The target was the Activator of Hsp90 ATPase homologue 1/2-like C-terminal domain-containing protein from Pseudomonadota.

Target sequence: MTSPSSAFPDGHGARLDAQSIRFERLLPGPIERVWAWLADADKRARWLAGGELPRQPGQTFELHFNHAALTAETAPARYAQYDRPIVARHTLLRCEPPRVLALTWGGGAGEAPSEVLFELSEAGEQVRLVLTHTRLADRAAMLDVAGGWHAHLAVLAGKLAGQAPPPFWTTLAQAEQDYEQRL

Starting minibinder sequence: SPSEKLLARARSREKVVEQMMKQGLIPKDEEPSPENLEEFKQELKEENDASEEEADEIVELYKELIRELREQ

Predicted structure:
Amino acid sequence: MTSPSSAFPDGHGARLDAQSIRFERLLPGPIERVWAWLADADKRARWLAGGELPRQPGQTFELHFNHAALTAETAPARYAQYDRPIVARHTLLRCEPPRVLALTWGGGAGEAPSEVLFELSEAGEQVRLVLTHTRLADRAAMLDVAGGWHAHLAVLAGKLAGQAPPPFWTTLAQAEQDYEQRL
Amino acid sequence: SPSEKLLARARSREKVVEQMMKQGLIPKDEEPSPENLEEFKQELKEENDASEEEADEIVELYKELIRELREQ
């Protein structure tokens, strides 16, 4: 059984090992445009989170999440804290324009952080984005991030393609059901 | 060439829309909004140095590509 990834990949994340999940999406080009949506705080706020990246790897910075800016939907009750802005701390691990961005994720309260790696490459007239989230503690931690990445990447794709943002909380809820079966 | 780069912008955008429709993320009958088309036009002018006429042509091509996609 070889990979079924044809010209239209599934879009669902895939477990790489017990602590890692990988997403792959095809996005409209050119690569410098897609890079700006990872690196520029104002653009990144429109699909993930605001906050300026620091100038050097190893430096800490804040991401400013505001899910109300992504969707007109009200968050489900179990995510009610996301009805208000949330600020989180991260460390920049790599920044190699226009291809590589890596940062820590989570890790408060004495827990070791996980790591998120974005990789961009040209795929004909499109851009391939690969997101790898590693050093997740266990399956529960993987489930905690899988739906969110799925839904946020869908918003990114919509923004880059000039489409109305997909309904974020609806997309998240369906993705979480899918990942309970897939992971 | 600039013309090929401009065509690539429309075709790559359409392919992502097709992908999103297949994933169930947008409805098959959704049309690009006038606001999104105007944003695309400005991007072509600013990022690809398209003339007003070239950008209009590429936006019209994109609209036709999306219409054809919806008819499948």

All structures and binding effects described here were computed, and would need to be confirmed by experiment.

The first round mutated the binder's glutamate 39 to glutamine, at a second-helix position that formed a salt bridge with target Arg46. Predicted affinity was essentially unchanged, and the starting design remained the template. Gln39 only grazed target Lys159 and Gly162. Binder Tyr62 lost its hydrogen bonds to the target, while binder Gln19 gained one to target Gln126, which may have partly compensated.

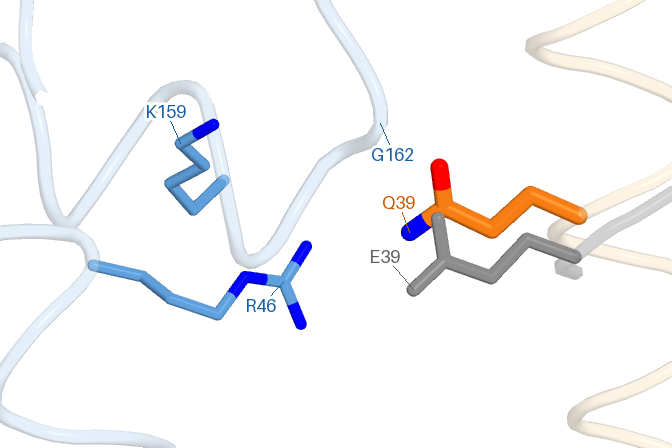
Glutamate 39 to glutamine near target Arg46, Lys159 and Gly162, with the old side chain gray, the new one orange and target residues blue. Each close-up shows one of several predicted models, with close polar atoms joined by dashes; the text counts only contacts that most of the models share.

Round 2 changed lysine 22 to methionine in the first helix, where the lysine had brushed target Phe8. Predicted affinity held level, and the mutation was not kept. Met22 found no stable contact, suggesting a peripheral position.

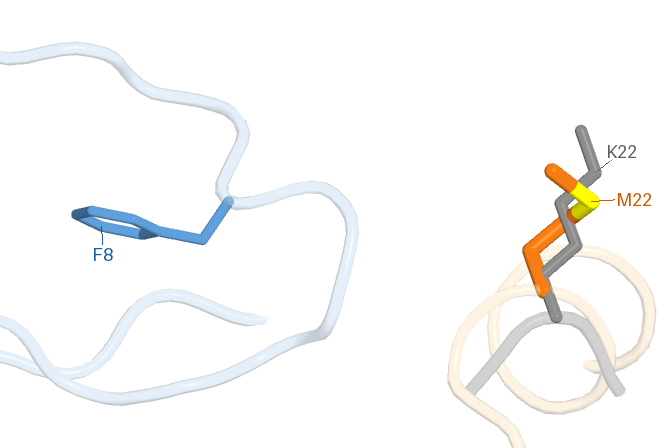
Lysine 22 to methionine, shown with target Phe8.

In round 3, serine 12 to tyrosine replaced a small first-helix residue that lay against target Glu125. Predicted affinity decreased sharply. The variant could not be placed reliably on the target, possibly because the aromatic ring needed more room than the site offered.

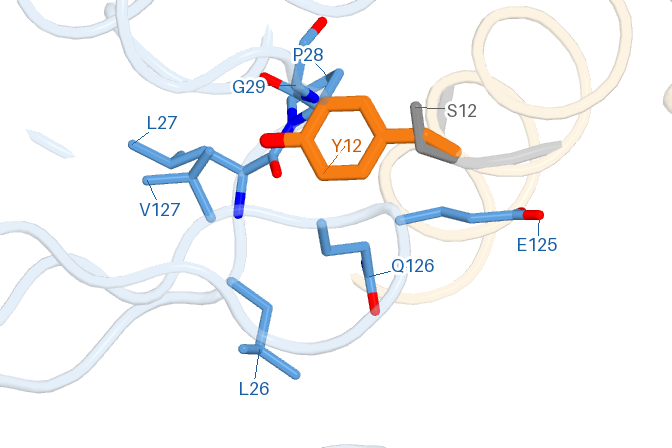
Serine 12 to tyrosine, laid onto the template's pose near target Pro28, Glu125 and Gln126.

Next came glutamate 18 to glutamine, at another first-helix position in slight contact with target Phe8. There was no appreciable change in predicted affinity, and the template stood. Gln18 made no persistent contact, so the charge here probably mattered little.

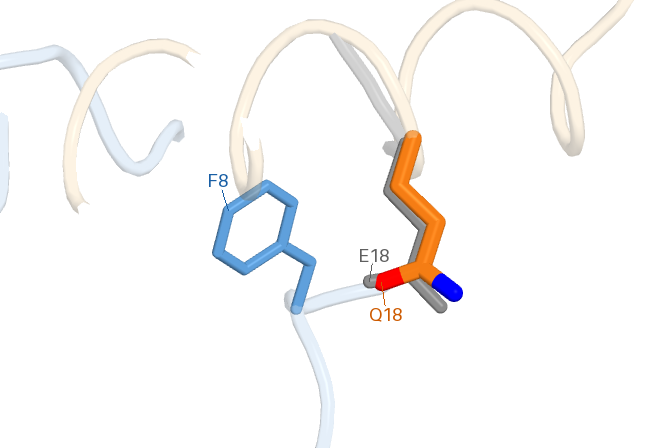
Glutamate 18 to glutamine, shown with target Phe8.

Round 5 tested arginine 13 to leucine. This first-helix arginine rested on target Ala161 and hydrogen-bonded to its backbone, but also lay near the positive charge of target Arg33. With leucine, predicted affinity decreased, and the binding mode became uncertain. Losing the hydrogen-bond donor may have cost more than relieving the repulsion gained.

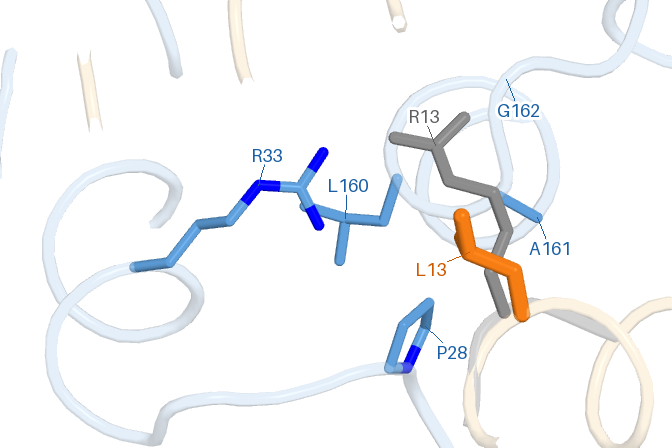
Arginine 13 to leucine, with target Pro28, Arg33, Leu160 and Ala161.

Round 6 returned to the residue facing target Glu125, mutating serine 12 to alanine. A decrease in predicted affinity followed, again without a dependable pose. Since alanine is small, crowding could not be the whole explanation at this position, and the serine hydroxyl itself probably contributed.

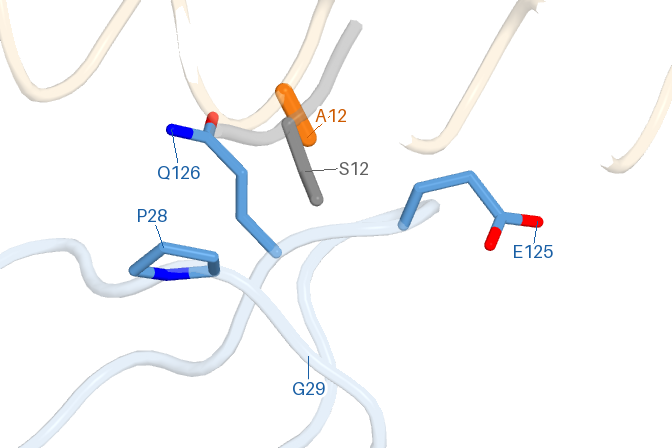
Serine 12 to alanine, with target Pro28, Gly29, Glu125 and Gln126.

In round 7 the mutation was arginine 9 to glutamine. The arginine, in the first helix, had leaned on target Pro30, close to target Arg33. Predicted affinity increased, and this variant became the template. Gln9 only skimmed target Gly29 and Pro30, while binder Ser12 now packed against target Pro28 and binder Arg13 lost its bond to the target Ala161 backbone. The likeliest benefit was the removal of a positive charge beside target Arg33.

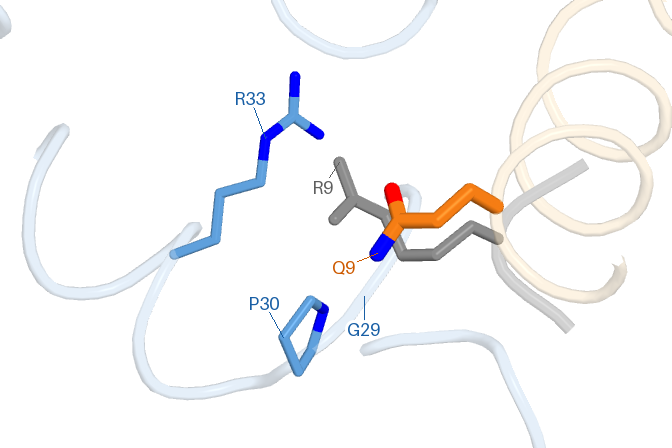
Arginine 9 to glutamine, with target Gly29, Pro30 and Arg33.

Round 8 changed arginine 13 to isoleucine. In the new template, the arginine lay against target Pro28 and Ala161 and donated a hydrogen bond to the backbone of target Leu160, still near target Arg33. The result was a large decrease in predicted affinity. Ile13 preserved the packing but not the hydrogen bond. Binder Arg11 lost a salt bridge with target Glu125 and binder Ser12 lost its packing on target Pro28, although new contacts appeared, including a salt bridge from binder Glu39 to target Lys159. As with leucine, a purely hydrophobic side chain seemed insufficient beside exposed backbone carbonyls.

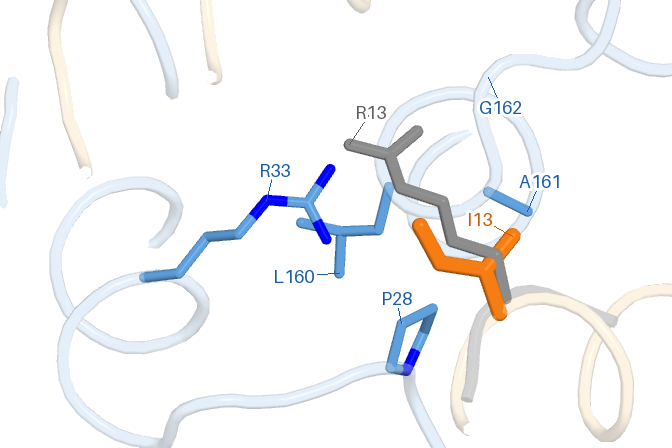
Arginine 13 to isoleucine, with target Pro28, Arg33, Leu160 and Ala161.

Round 9 repeated serine 12 to tyrosine, now with the serine nestled against both Pro28 and Glu125 of the target. Once more predicted affinity decreased greatly, and no reliable pose emerged. The result was consistent with a tight site suited to a small polar residue.

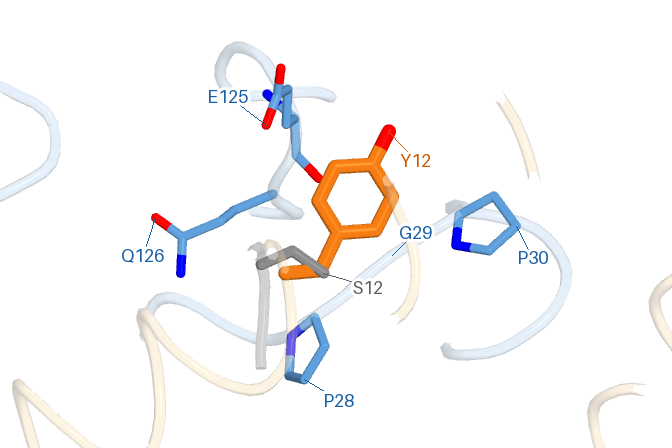
Serine 12 to tyrosine, with target Pro28, Gly29, Glu125 and Gln126.

Round 10 mutated leucine 25 to alanine in the loop after the first helix, where the leucine covered Ala154 on a target helix. This decreased predicted affinity. Ala25 made only a glancing contact with target Pro166, and was presumably too short to bury the same nonpolar surface.

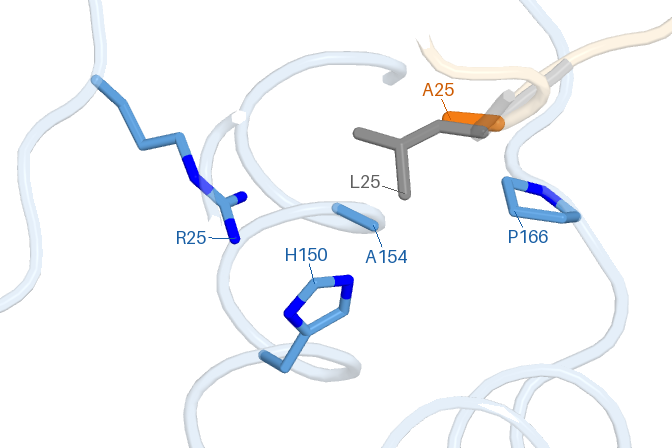
Leucine 25 to alanine, with target His150, Ala154 and Pro166.

Asparagine 36 to lysine, in round 11, altered a second-helix residue that sat against target Gly162. Predicted affinity decreased markedly. Lys36 still reached that glycine, but brought its charge close to target Arg46 and Lys159, making repulsion the probable cause. Binder Gln23 also lost contact with target Asp10.

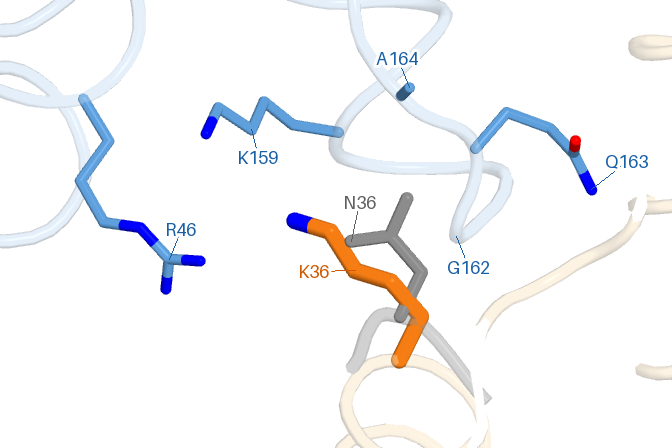
Asparagine 36 to lysine, with target Arg46, Lys159 and Gly162.

Round 12 introduced proline 32 to alanine, at a loop position only lightly touching target Gly162 and Gln163. The decrease in predicted affinity was large, and the variant had no trustworthy pose. Such faint contacts did not explain the loss, but the rigid proline may have held the loop in shape.

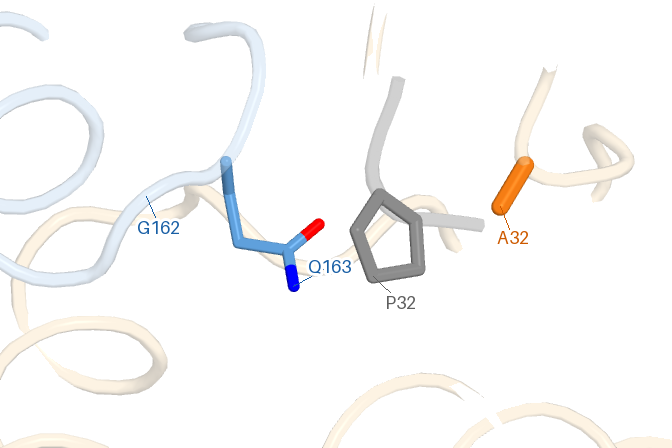
Proline 32 to alanine, laid onto the template's pose beside target Gly162 and Gln163.

Round 13 tried arginine 13 to lysine, replacing the side chain that packed on target Pro28 and Ala161 and bonded to the target Leu160 backbone. Predicted affinity increased substantially, and the variant became the template. Lys13 kept all these interactions, and even remained near target Arg33. Binder Ser12 gained hydrogen bonds to the backbone of target Gly29 and Glu125, and binder Val16 gained packing on target Leu26. Lysine retained the donor that leucine and isoleucine lacked, and its smaller tip may have let the helix settle more closely than arginine allowed.

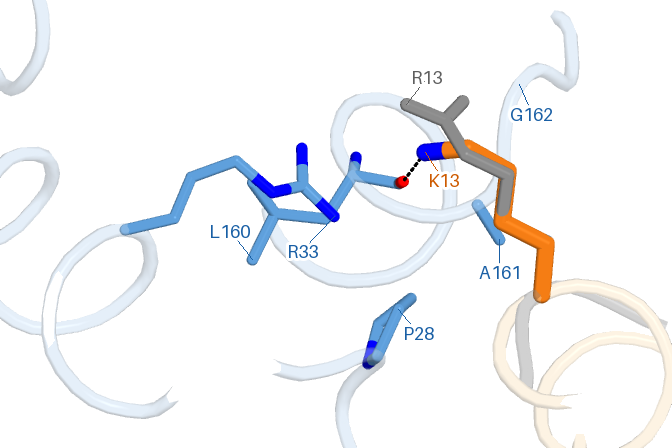
Arginine 13 to lysine, with target Pro28, Arg33, Leu160 and Ala161.

In round 14, lysine 15 to glycine removed a first-helix side chain that lay along target Gln126. Predicted affinity decreased steeply. Gly15 had no lasting contact and the binder shifted, separating its Ala8 and Arg11 from target Glu125 and its Ser12 from target Pro28. Beyond the lost packing, glycine's flexibility may have weakened the helix carrying these residues.

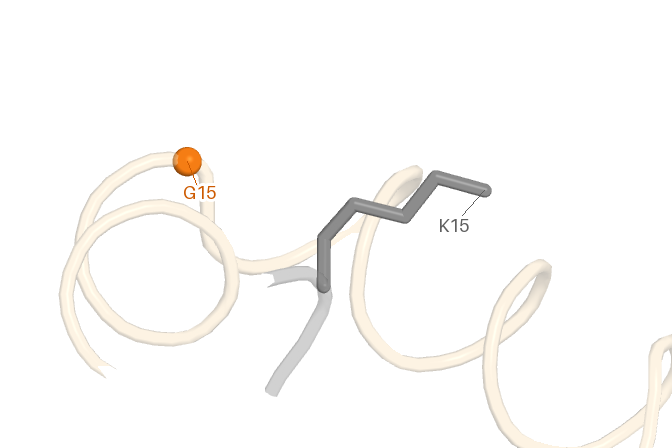
Lysine 15 to glycine, with the template laid onto the new pose and no target residue near enough to draw.

Round 15 changed glutamate 30 to glutamine in the binder loop, where the glutamate had only slight contact with target Gln163 and Ala164. Predicted affinity increased, and the mutation entered the template. Gln30 hydrogen-bonded to target Gln163 and the backbone of target Ala164. An amide can both donate and accept hydrogen bonds, which probably suited this uncharged loop better than a carboxylate.

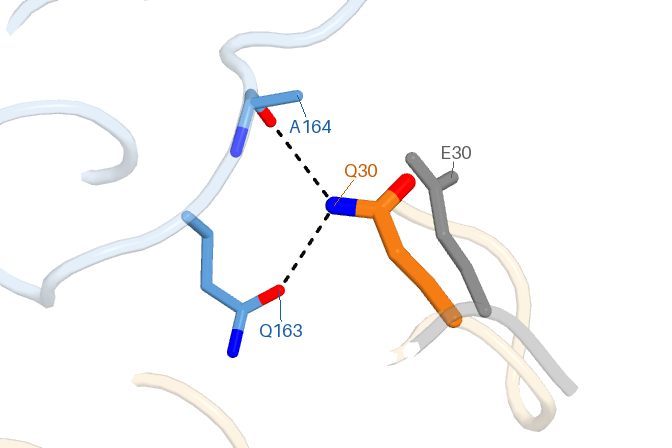
Glutamate 30 to glutamine, with target Gln163 and Ala164.

Round 16 mutated asparagine 36 to glycine. By then the asparagine rested on target Gly162 and Gln163 and bonded to the target Ala164 backbone. Predicted affinity stayed about the same, so the template was retained. Gly36 scarcely touched target Gly162, and binder Tyr62 lost its bond to that residue's backbone, while binder Met20 gained packing on target Pro166. The asparagine thus appeared dispensable, supporting the view that lysine had been penalized for what it added.

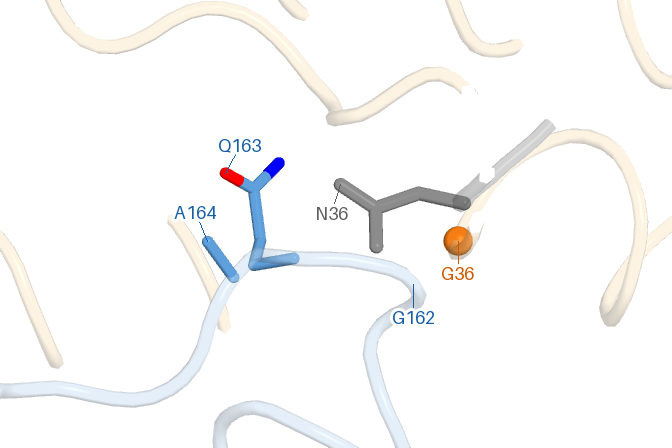
Asparagine 36 to glycine, with target Gly162, Gln163 and Ala164.

The best design was the template from round 15, combining arginine 9 to glutamine, arginine 13 to lysine and glutamate 30 to glutamine. Its interface was modelled with confidence, and its predicted affinity was far above that of the starting design.

Final minibinder sequence: SPSEKLLAQARSKEKVVEQMMKQGLIPKDQEPSPENLEEFKQELKEENDASEEEADEIVELYKELIRELREQ

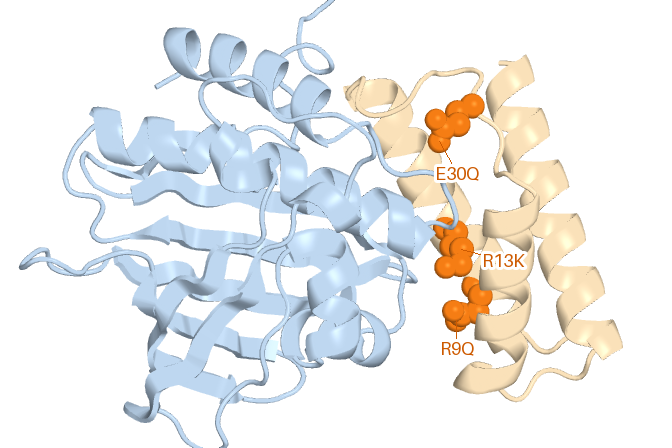
The final complex, with the target pale blue, the binder pale orange and the mutated side chains as orange spheres.

Overall, the predictions favored a binder whose first helix fitted closely against the target, with a small polar serine at position 12 beside target Pro28 and Glu125, a lysine at 13 reaching the target Leu160 backbone, and Lys15 along target Gln126. Binder Leu25 supplied useful hydrophobic bulk over target Ala154, while a neutral amide at 30 and proline at 32 suited the approach to the target's Gly162 to Ala164 loop. Other modelled contacts were never tested by mutation: binder Val16 and Met20 packed on nonpolar target surface, binder Arg11 paired with target Glu125, binder Glu43 and Glu47 paired with target Arg33, and binder Tyr62 bonded to the same target loop.

Binder positions 18, 22 and 39 tolerated the substitutions tried, and 36 tolerated glycine. The predictions disfavored positive charge at 9 or 36, near the target's basic residues, although lysine was welcome at 13, where it made a backbone hydrogen bond. They also argued against tyrosine or alanine at 12, branched hydrophobic residues at 13, glycine at 15, and alanine at 25 or 32.